The target was a zinc finger/thioredoxin putative domain-containing protein from Gammaproteobacteria.

Target sequence: MSNKRVMRWIGAGKSIATDPSVKVLCPVCQKVYLKVRDIPNENNPSEVERQMLCDKCGAFNVLRLTR

Starting minibinder sequence: QYYLNPSDDDGVLNFFINKIAQALENEEFDEEDFEDLLEIVEEFSEEYPDSSEIKSLFEKIREKAKELGISEKTLRRFERIERRFLRRFRKYNQ

Co-folded model of the target and the binder:
Amino acid sequence: MSNKRVMRWIGAGKSIATDPSVKVLCPVCQKVYLKVRDIPNENNPSEVERQMLCDKCGAFNVLRLTR
Amino acid sequence: QYYLNPSDDDGVLNFFINKIAQALENEEFDEEDFEDLLEIVEEFSEEYPDSSEIKSLFEKIREKAKELGISEKTLRRFERIERRFLRRFRKYNQ
């Protein structure tokens, strides 16, 4: 269900925002864990883009974090 | 899409608000989804007690509750969560 997918993304984002090393299944395919990568903003070091990517199905979302 | 130089309202809260808004607009949203939403909203409302965006979100959730005709038990759970949030919200915004 597409709505269950959205709800799973909310949960994943919450967990990964708190701890980028947490193992969370891809909200779309539910077969592999999301890969998490932090891309620092060179112009504003207090900002980080936390990417959440599924290597299997290509699902992608991003959090914008301030440290 | 993401912003390289976002305003102060970006980040985890913005992600949360946008995804919940998507869920609330889905025609297949049902009472089980509403109950799942309450658990998530309770957690976020406790972490962001001064957020006017969360305050506005409670208004949208109430509209959805009326639309679905959710059970009295679930409605009372929603109302407890909202009251707890509003008590903290008023304290932070006085």

All structures and binding effects described here were predicted by computation rather than measured.

## Tyr2Glu

The binder mutation Tyr2Glu was predicted to be roughly neutral for binding. Neither side chain made lasting contact with the target from this loop position. Binder Glu43 gained a salt bridge to target Lys14 without evident benefit, and the starting design remained the baseline.

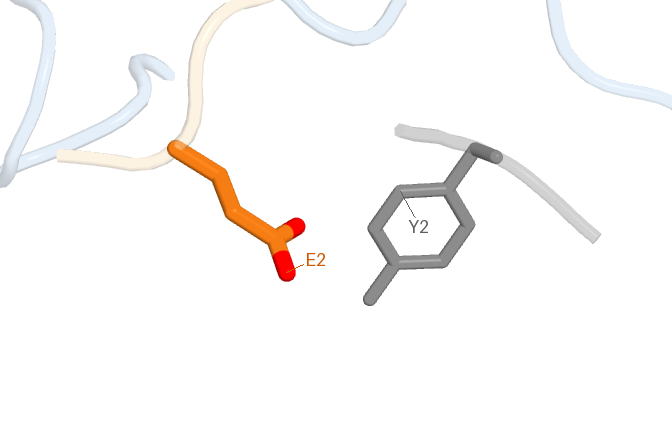
Tyr2Glu is shown with the old binder overlaid on the new pose, the old side chain gray and the new orange; target residues, otherwise blue, are too distant to appear. These views use one predicted model apiece and draw its polar contacts as dashes; a bond that most other predictions lack is treated as absent in the text.

## Asp33Pro and Phe44Arg

On this prediction, Asp33Pro with Phe44Arg made binding far weaker. In binder helix 2, Asp33 had hydrogen-bonded to target Asn3 and paired with target Lys4, while Phe44 had rested against target Lys14. The variant could not be placed reliably and was discarded. Lost polar bonds, helix strain from proline or repulsion between arginine and lysine could each have contributed.

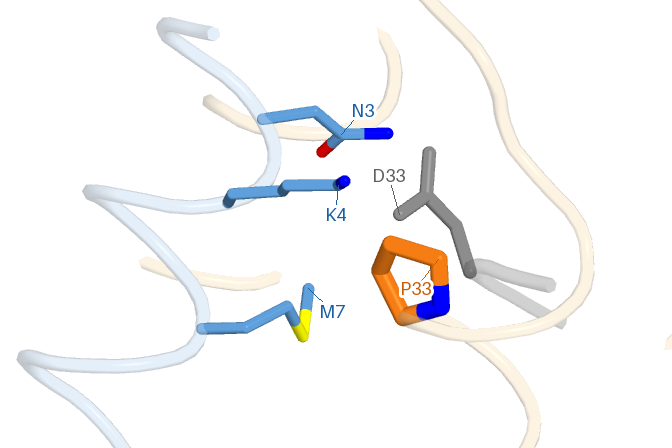
Asp33Pro is shown with target Asn3, Lys4 and Met7.

## Lys19Gln

For the Lys19Gln variant, predicted binding improved. In helix 1, the lysine had touched target Val6 and Ile10, whereas glutamine touched only Ile10. The binder also shifted, and its Glu43 formed a salt bridge with target Lys14. The local contacts did not explain the gain, which may have reflected the new pose. Gln19 entered the baseline.

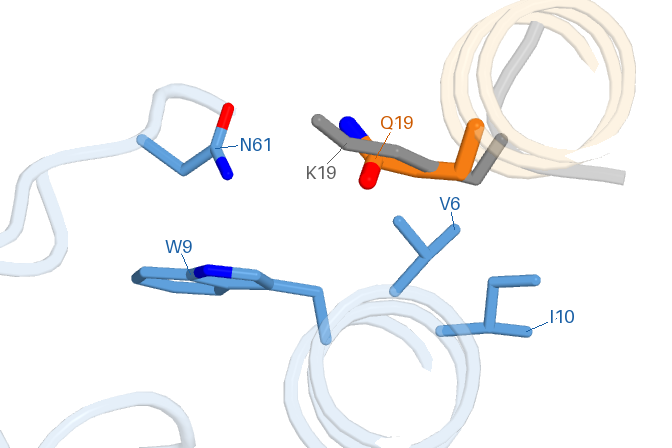
Lys19Gln is shown with target Val6, Trp9, Ile10 and Asn61.

## Asp33Ile and Glu47Gly

Asp33Ile with Glu47Gly was a heavy loser in predicted binding. Binder Asp33 had hydrogen-bonded to target Asn3, and Glu47 had formed a salt bridge with target Lys14. Neither replacement could supply those bonds, and glycine may also have loosened helix 2. No dependable pose emerged, and the baseline stood.

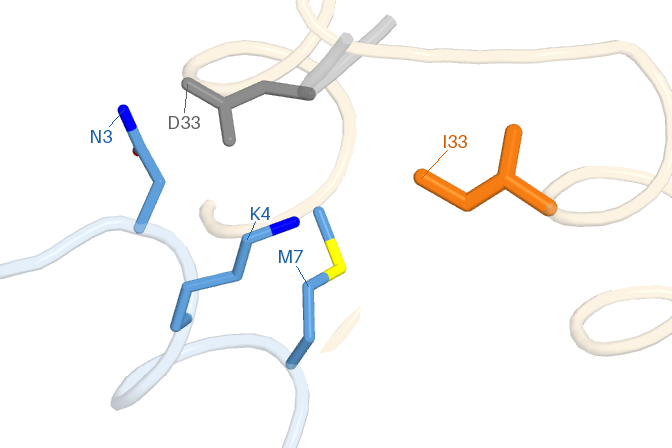
Asp33Ile is overlaid on the earlier design's pose, beside target Asn3, Lys4 and Met7.

## Ala23Leu

As modelled, Ala23Leu made binding stronger. Alanine in helix 1 had reached only target Val6, but leucine extended to Asn3 and Met7 as well. Binder Asn26 also gained a hydrogen bond to target Asn3. The larger nonpolar side chain probably covered this patch of the target helix more fully, and it was retained.

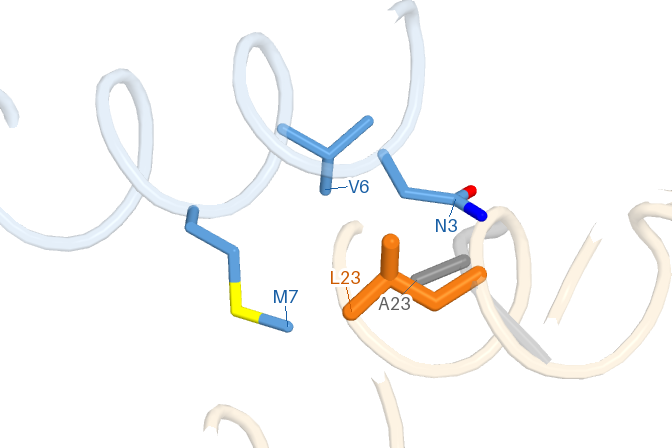
Ala23Leu is shown with target Asn3, Val6 and Met7.

## Phe15Thr

For the Phe15Thr variant, computed binding deteriorated sharply. From helix 1, the phenylalanine had nestled among target Trp9, Gly13, Met52, Asn61 and Leu63, where helix and strands meet. Small, polar threonine was probably unable to fill this largely hydrophobic pocket. The variant had no convincing bound arrangement and was dropped.

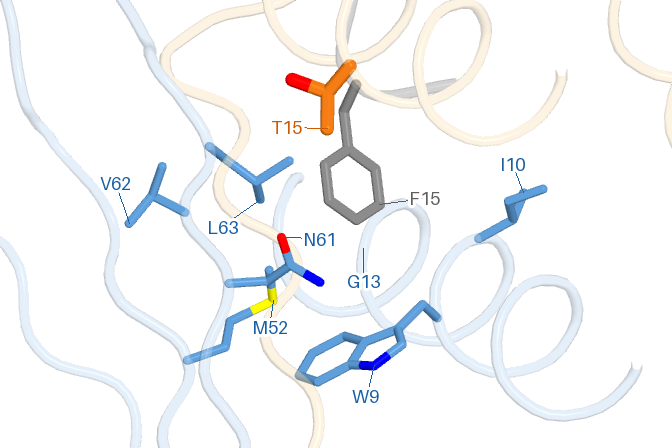
Phe15Thr is overlaid on the earlier design's pose, with target Trp9, Ile10, Gly13, Met52, Asn61, Val62 and Leu63.

## Phe29Leu and Glu53Gln

Phe29Leu with Glu53Gln was a predicted winner for binding. In the binder loop, Leu29 settled against target Asn3, which phenylalanine had only grazed. Position 53 in helix 3 made no persistent target contact in either form. Meanwhile, binder Asn26 lost its packing against target Asn3, and binder Glu32 its salt bridge to target Lys4. These mixed changes did not clearly explain the gain. Both mutations joined the baseline.

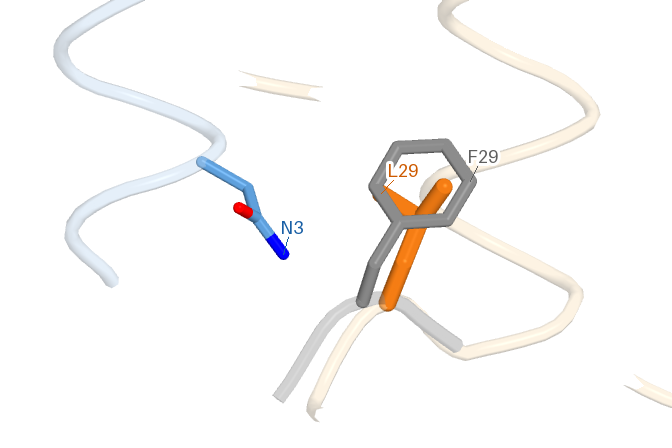
Phe29Leu is shown with target Asn3.

## Phe15Ile and Phe16Met

On this prediction, Phe15Ile with Phe16Met made binding much weaker. Binder Phe15 had occupied the pocket beside target Trp9, and Phe16 had leaned on target Ile10. With both rings gone, no reliable pose was found, and the pair was rejected. Branched isoleucine may have fitted the pocket poorly despite being hydrophobic, although its effect was not isolated.

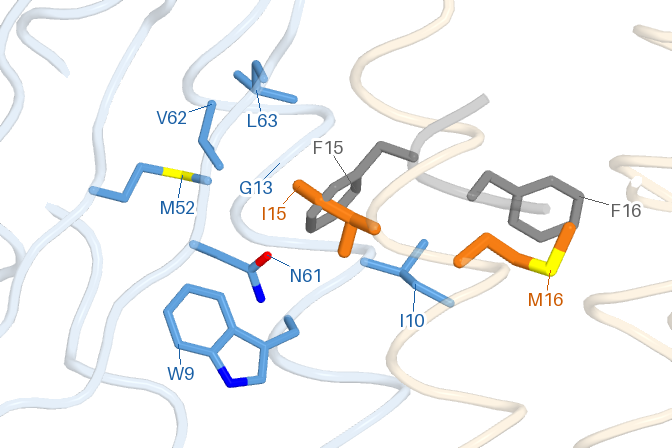
Phe15Ile and Phe16Met are shown with target Trp9, Ile10, Gly13, Met52, Asn61, Val62 and Leu63.

## Phe16Met and Leu23Val

With Phe16Met and Leu23Val, modelled binding improved. Methionine preserved the contact with target Ile10, while valine touched target Val6 and Met7 where the baseline leucine had touched Asn3 and Val6. Binder Val12 gained contact with target Lys14, and binder Asn26 and Glu32 recovered their lost interactions. Both mutations were kept. The tolerance of Met16 here suggested that Phe15Ile had been the main liability in the preceding variant.

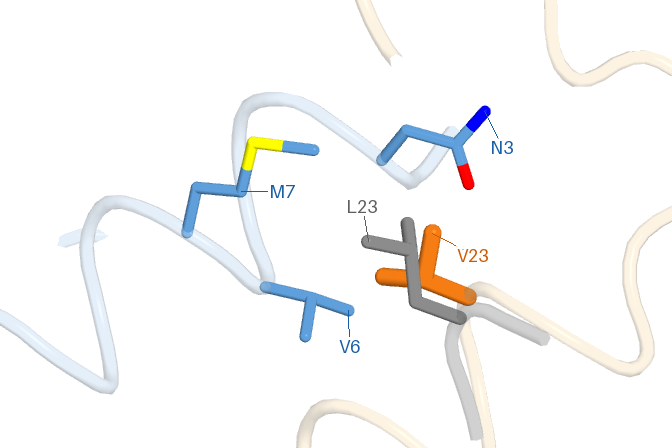
Leu23Val is shown with target Asn3, Val6 and Met7.

## Met16Ala and Gln19Lys

Met16Ala with Gln19Lys came out a winner in predicted binding. Alanine only brushed target Ile10, and binder Ile20 lost contact with it. The restored lysine, however, lay against target Val6 and Ile10 and hydrogen-bonded to target Asn61, a bond absent from the starting design. Binder Asp33 also gained contact with target Met7. A smaller residue at 16 may have let lysine settle differently, and the pair was carried forward.

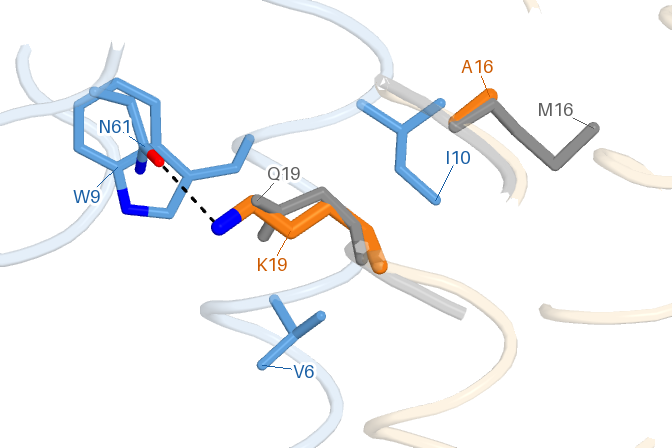
Gln19Lys and Met16Ala are shown with target Val6, Trp9, Ile10 and Asn61.

## Lys19Pro and Ile40Val

As computed, Lys19Pro with Ile40Val made binding far weaker. Proline still touched target Ile10 but lost Val6 and the hydrogen bond to Asn61. In helix 2, the shorter valine kept target Met7 but no longer reached Ile10, and binder Asp33 and Asp36 lost contact with Met7. Thinner packing and distortion of helix 1 by proline were both plausible causes. Neither mutation was retained.

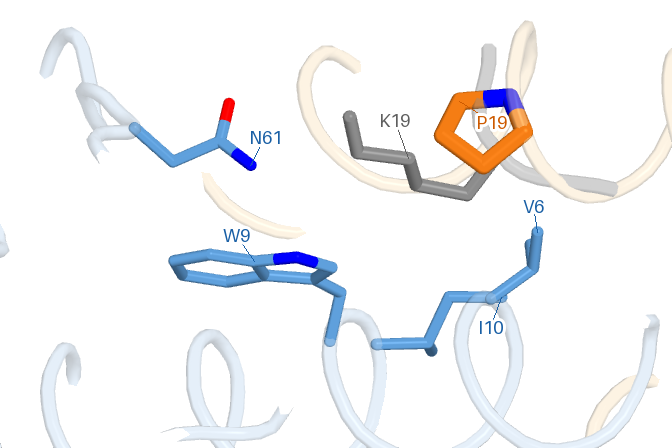
Lys19Pro is shown with target Val6, Trp9, Ile10 and Asn61.

## Ala16Leu and Leu37Phe

With Ala16Leu and Leu37Phe, predicted binding deteriorated greatly. Leu16 made fuller contact with target Ile10, but Phe37 in helix 2 scarcely met target Met7, against which leucine had packed. Binder Val12, Val23 and Glu32 also lost interactions with target Lys14, Asn3 and Lys4, respectively. The added bulk may have unsettled the fit of the helices, and the baseline was unchanged.

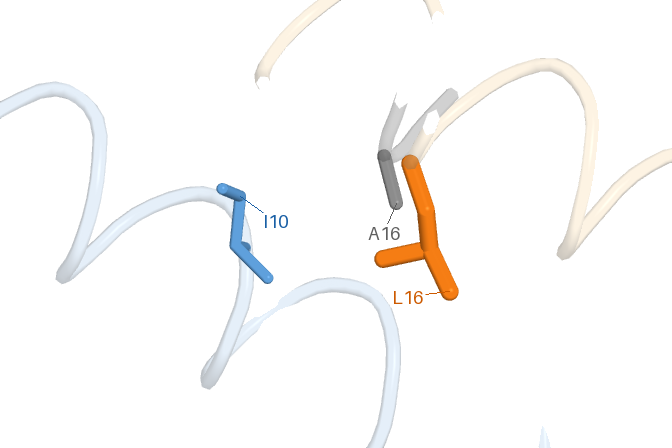
Ala16Leu is shown with target Ile10.

## Asp36Glu and Phe78Leu

Asp36Glu with Phe78Leu was about neutral for modelled binding. In helix 2, glutamate preserved aspartate's charge, its salt bridge to target Lys4 and its contact with target Met7, suggesting that either acid could serve. Position 78 in helix 4 had no lasting target contact before or after. The pair was not adopted.

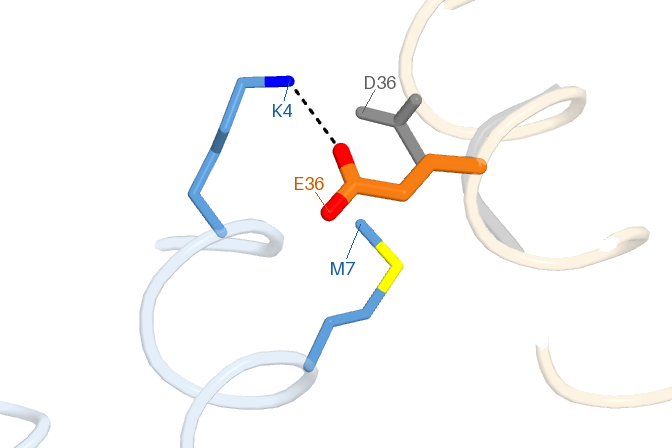
Asp36Glu is shown with target Lys4 and Met7.

## Leu29Tyr and Asp33Asn

On this prediction, Leu29Tyr with Asp33Asn made binding much weaker. Tyrosine lost the baseline leucine's faint contact with target Asn3. Binder Asn33 still touched Asn3 but lacked aspartate's hydrogen bond to it, the salt bridge to target Lys4 and the contact with target Met7. The pair was rejected. A need for negative charge would fit every replacement of Asp33, though none was tested alone.

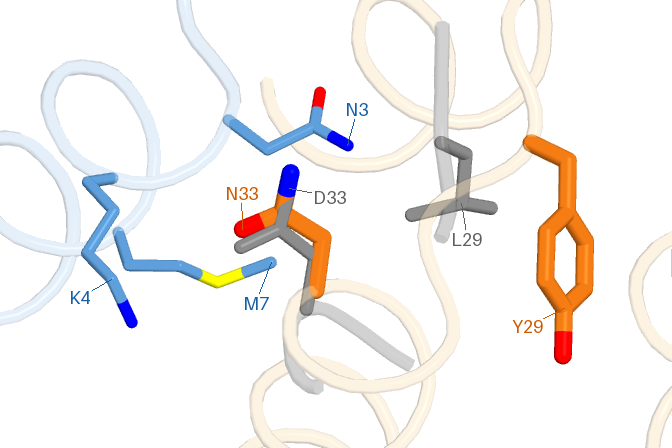
Asp33Asn and Leu29Tyr are shown with target Asn3, Lys4 and Met7.

## Phe15Tyr and Lys19Val

With Phe15Tyr and Lys19Val, computed binding deteriorated severely. Tyrosine's hydroxyl may have been hard to bury in the pocket that Phe15 had filled, while valine could not reproduce lysine's hydrogen bond to target Asn61. No trustworthy pose was obtained, and both mutations were discarded.

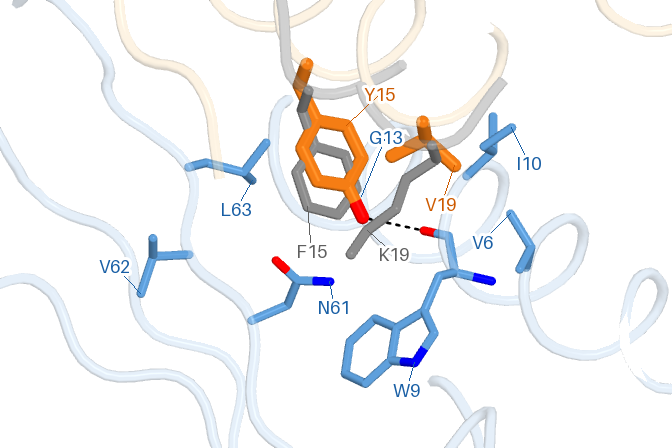
Phe15Tyr and Lys19Val are shown with target Val6, Trp9, Ile10, Gly13, Asn61, Val62 and Leu63.

## Asn26Ile and Glu28Leu

Asn26Ile with Glu28Leu was a predicted loser by a wide margin. In the binder loop, Asn26 had packed against and hydrogen-bonded to target Asn3, which Glu28 had lightly touched. Neither replacement held on to the target, suggesting that this polar site suited them poorly. Binder Leu29 gained packing against Asn3, but binder Leu37 lost target Met7. The baseline stood.

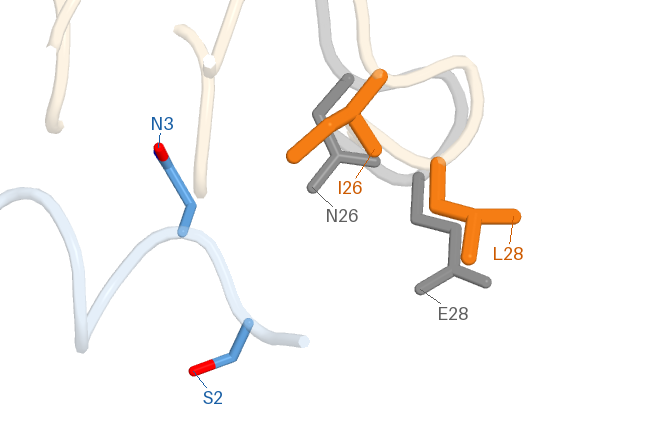
Asn26Ile and Glu28Leu are shown with target Ser2 and Asn3.

## Val23Asn

As modelled, Val23Asn made binding weaker. Asparagine kept valine's contacts with target Asn3 and Val6 and added a hydrogen bond to Asn3, while binder Ala16, Ile20 and Leu29 gained packing. However, binder Asn26 lost its hold on Asn3, and binder Lys19 lost Val6. The new amide may have displaced an existing hydrogen bond while putting polar atoms against a nonpolar surface. Val23 was retained.

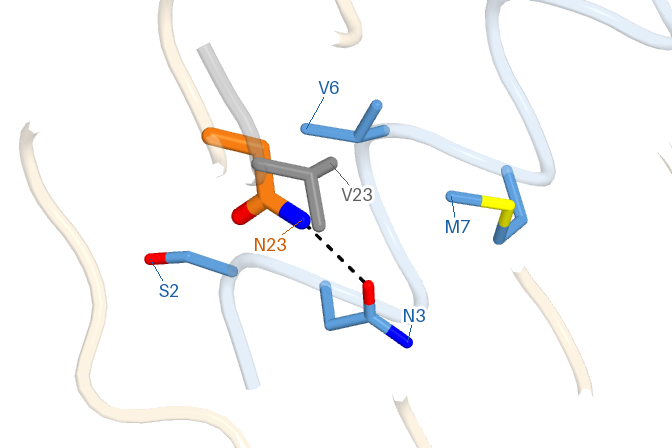
Val23Asn is shown with target Ser2, Asn3, Val6 and Met7.

## The resulting design

The best design differed from the start by Phe16Ala, Ala23Val, Phe29Leu and Glu53Gln. It was predicted to bind far better, with a confidently modelled interface.

Final sequence: QYYLNPSDDDGVLNFAINKIAQVLENEELDEEDFEDLLEIVEEFSEEYPDSSQIKSLFEKIREKAKELGISEKTLRRFERIERRFLRRFRKYNQ

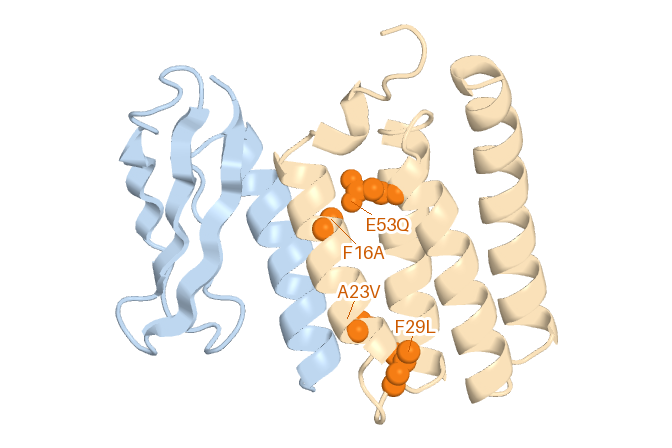
The final complex is shown with the target pale blue, the binder pale orange and side chains that differ from the start as orange spheres.

The predictions favored a hydrophobic center built on binder Phe15, in the pocket formed by target Trp9, Gly13, Met52, Asn61 and Leu63. Nonpolar binder residues at 23 (valine or leucine), 37, 40 and 44 covered target Val6, Met7 and Ile10. Binder Lys19, paired with a small residue at 16, reached target Asn61.

Around this center, they favored polar partners: binder Asn26 and Asp33 for target Asn3, acids at 32, 33 and 36 for target Lys4, and acids at 43 and 47 for target Lys14. They disfavored threonine at 15 and asparagine at 23. On the less certain evidence of paired mutations, they also argued against other replacements of Phe15, loss of Asp33 or Asn26, added bulk at 16 and 37 together, and proline or glycine in the contacting helices.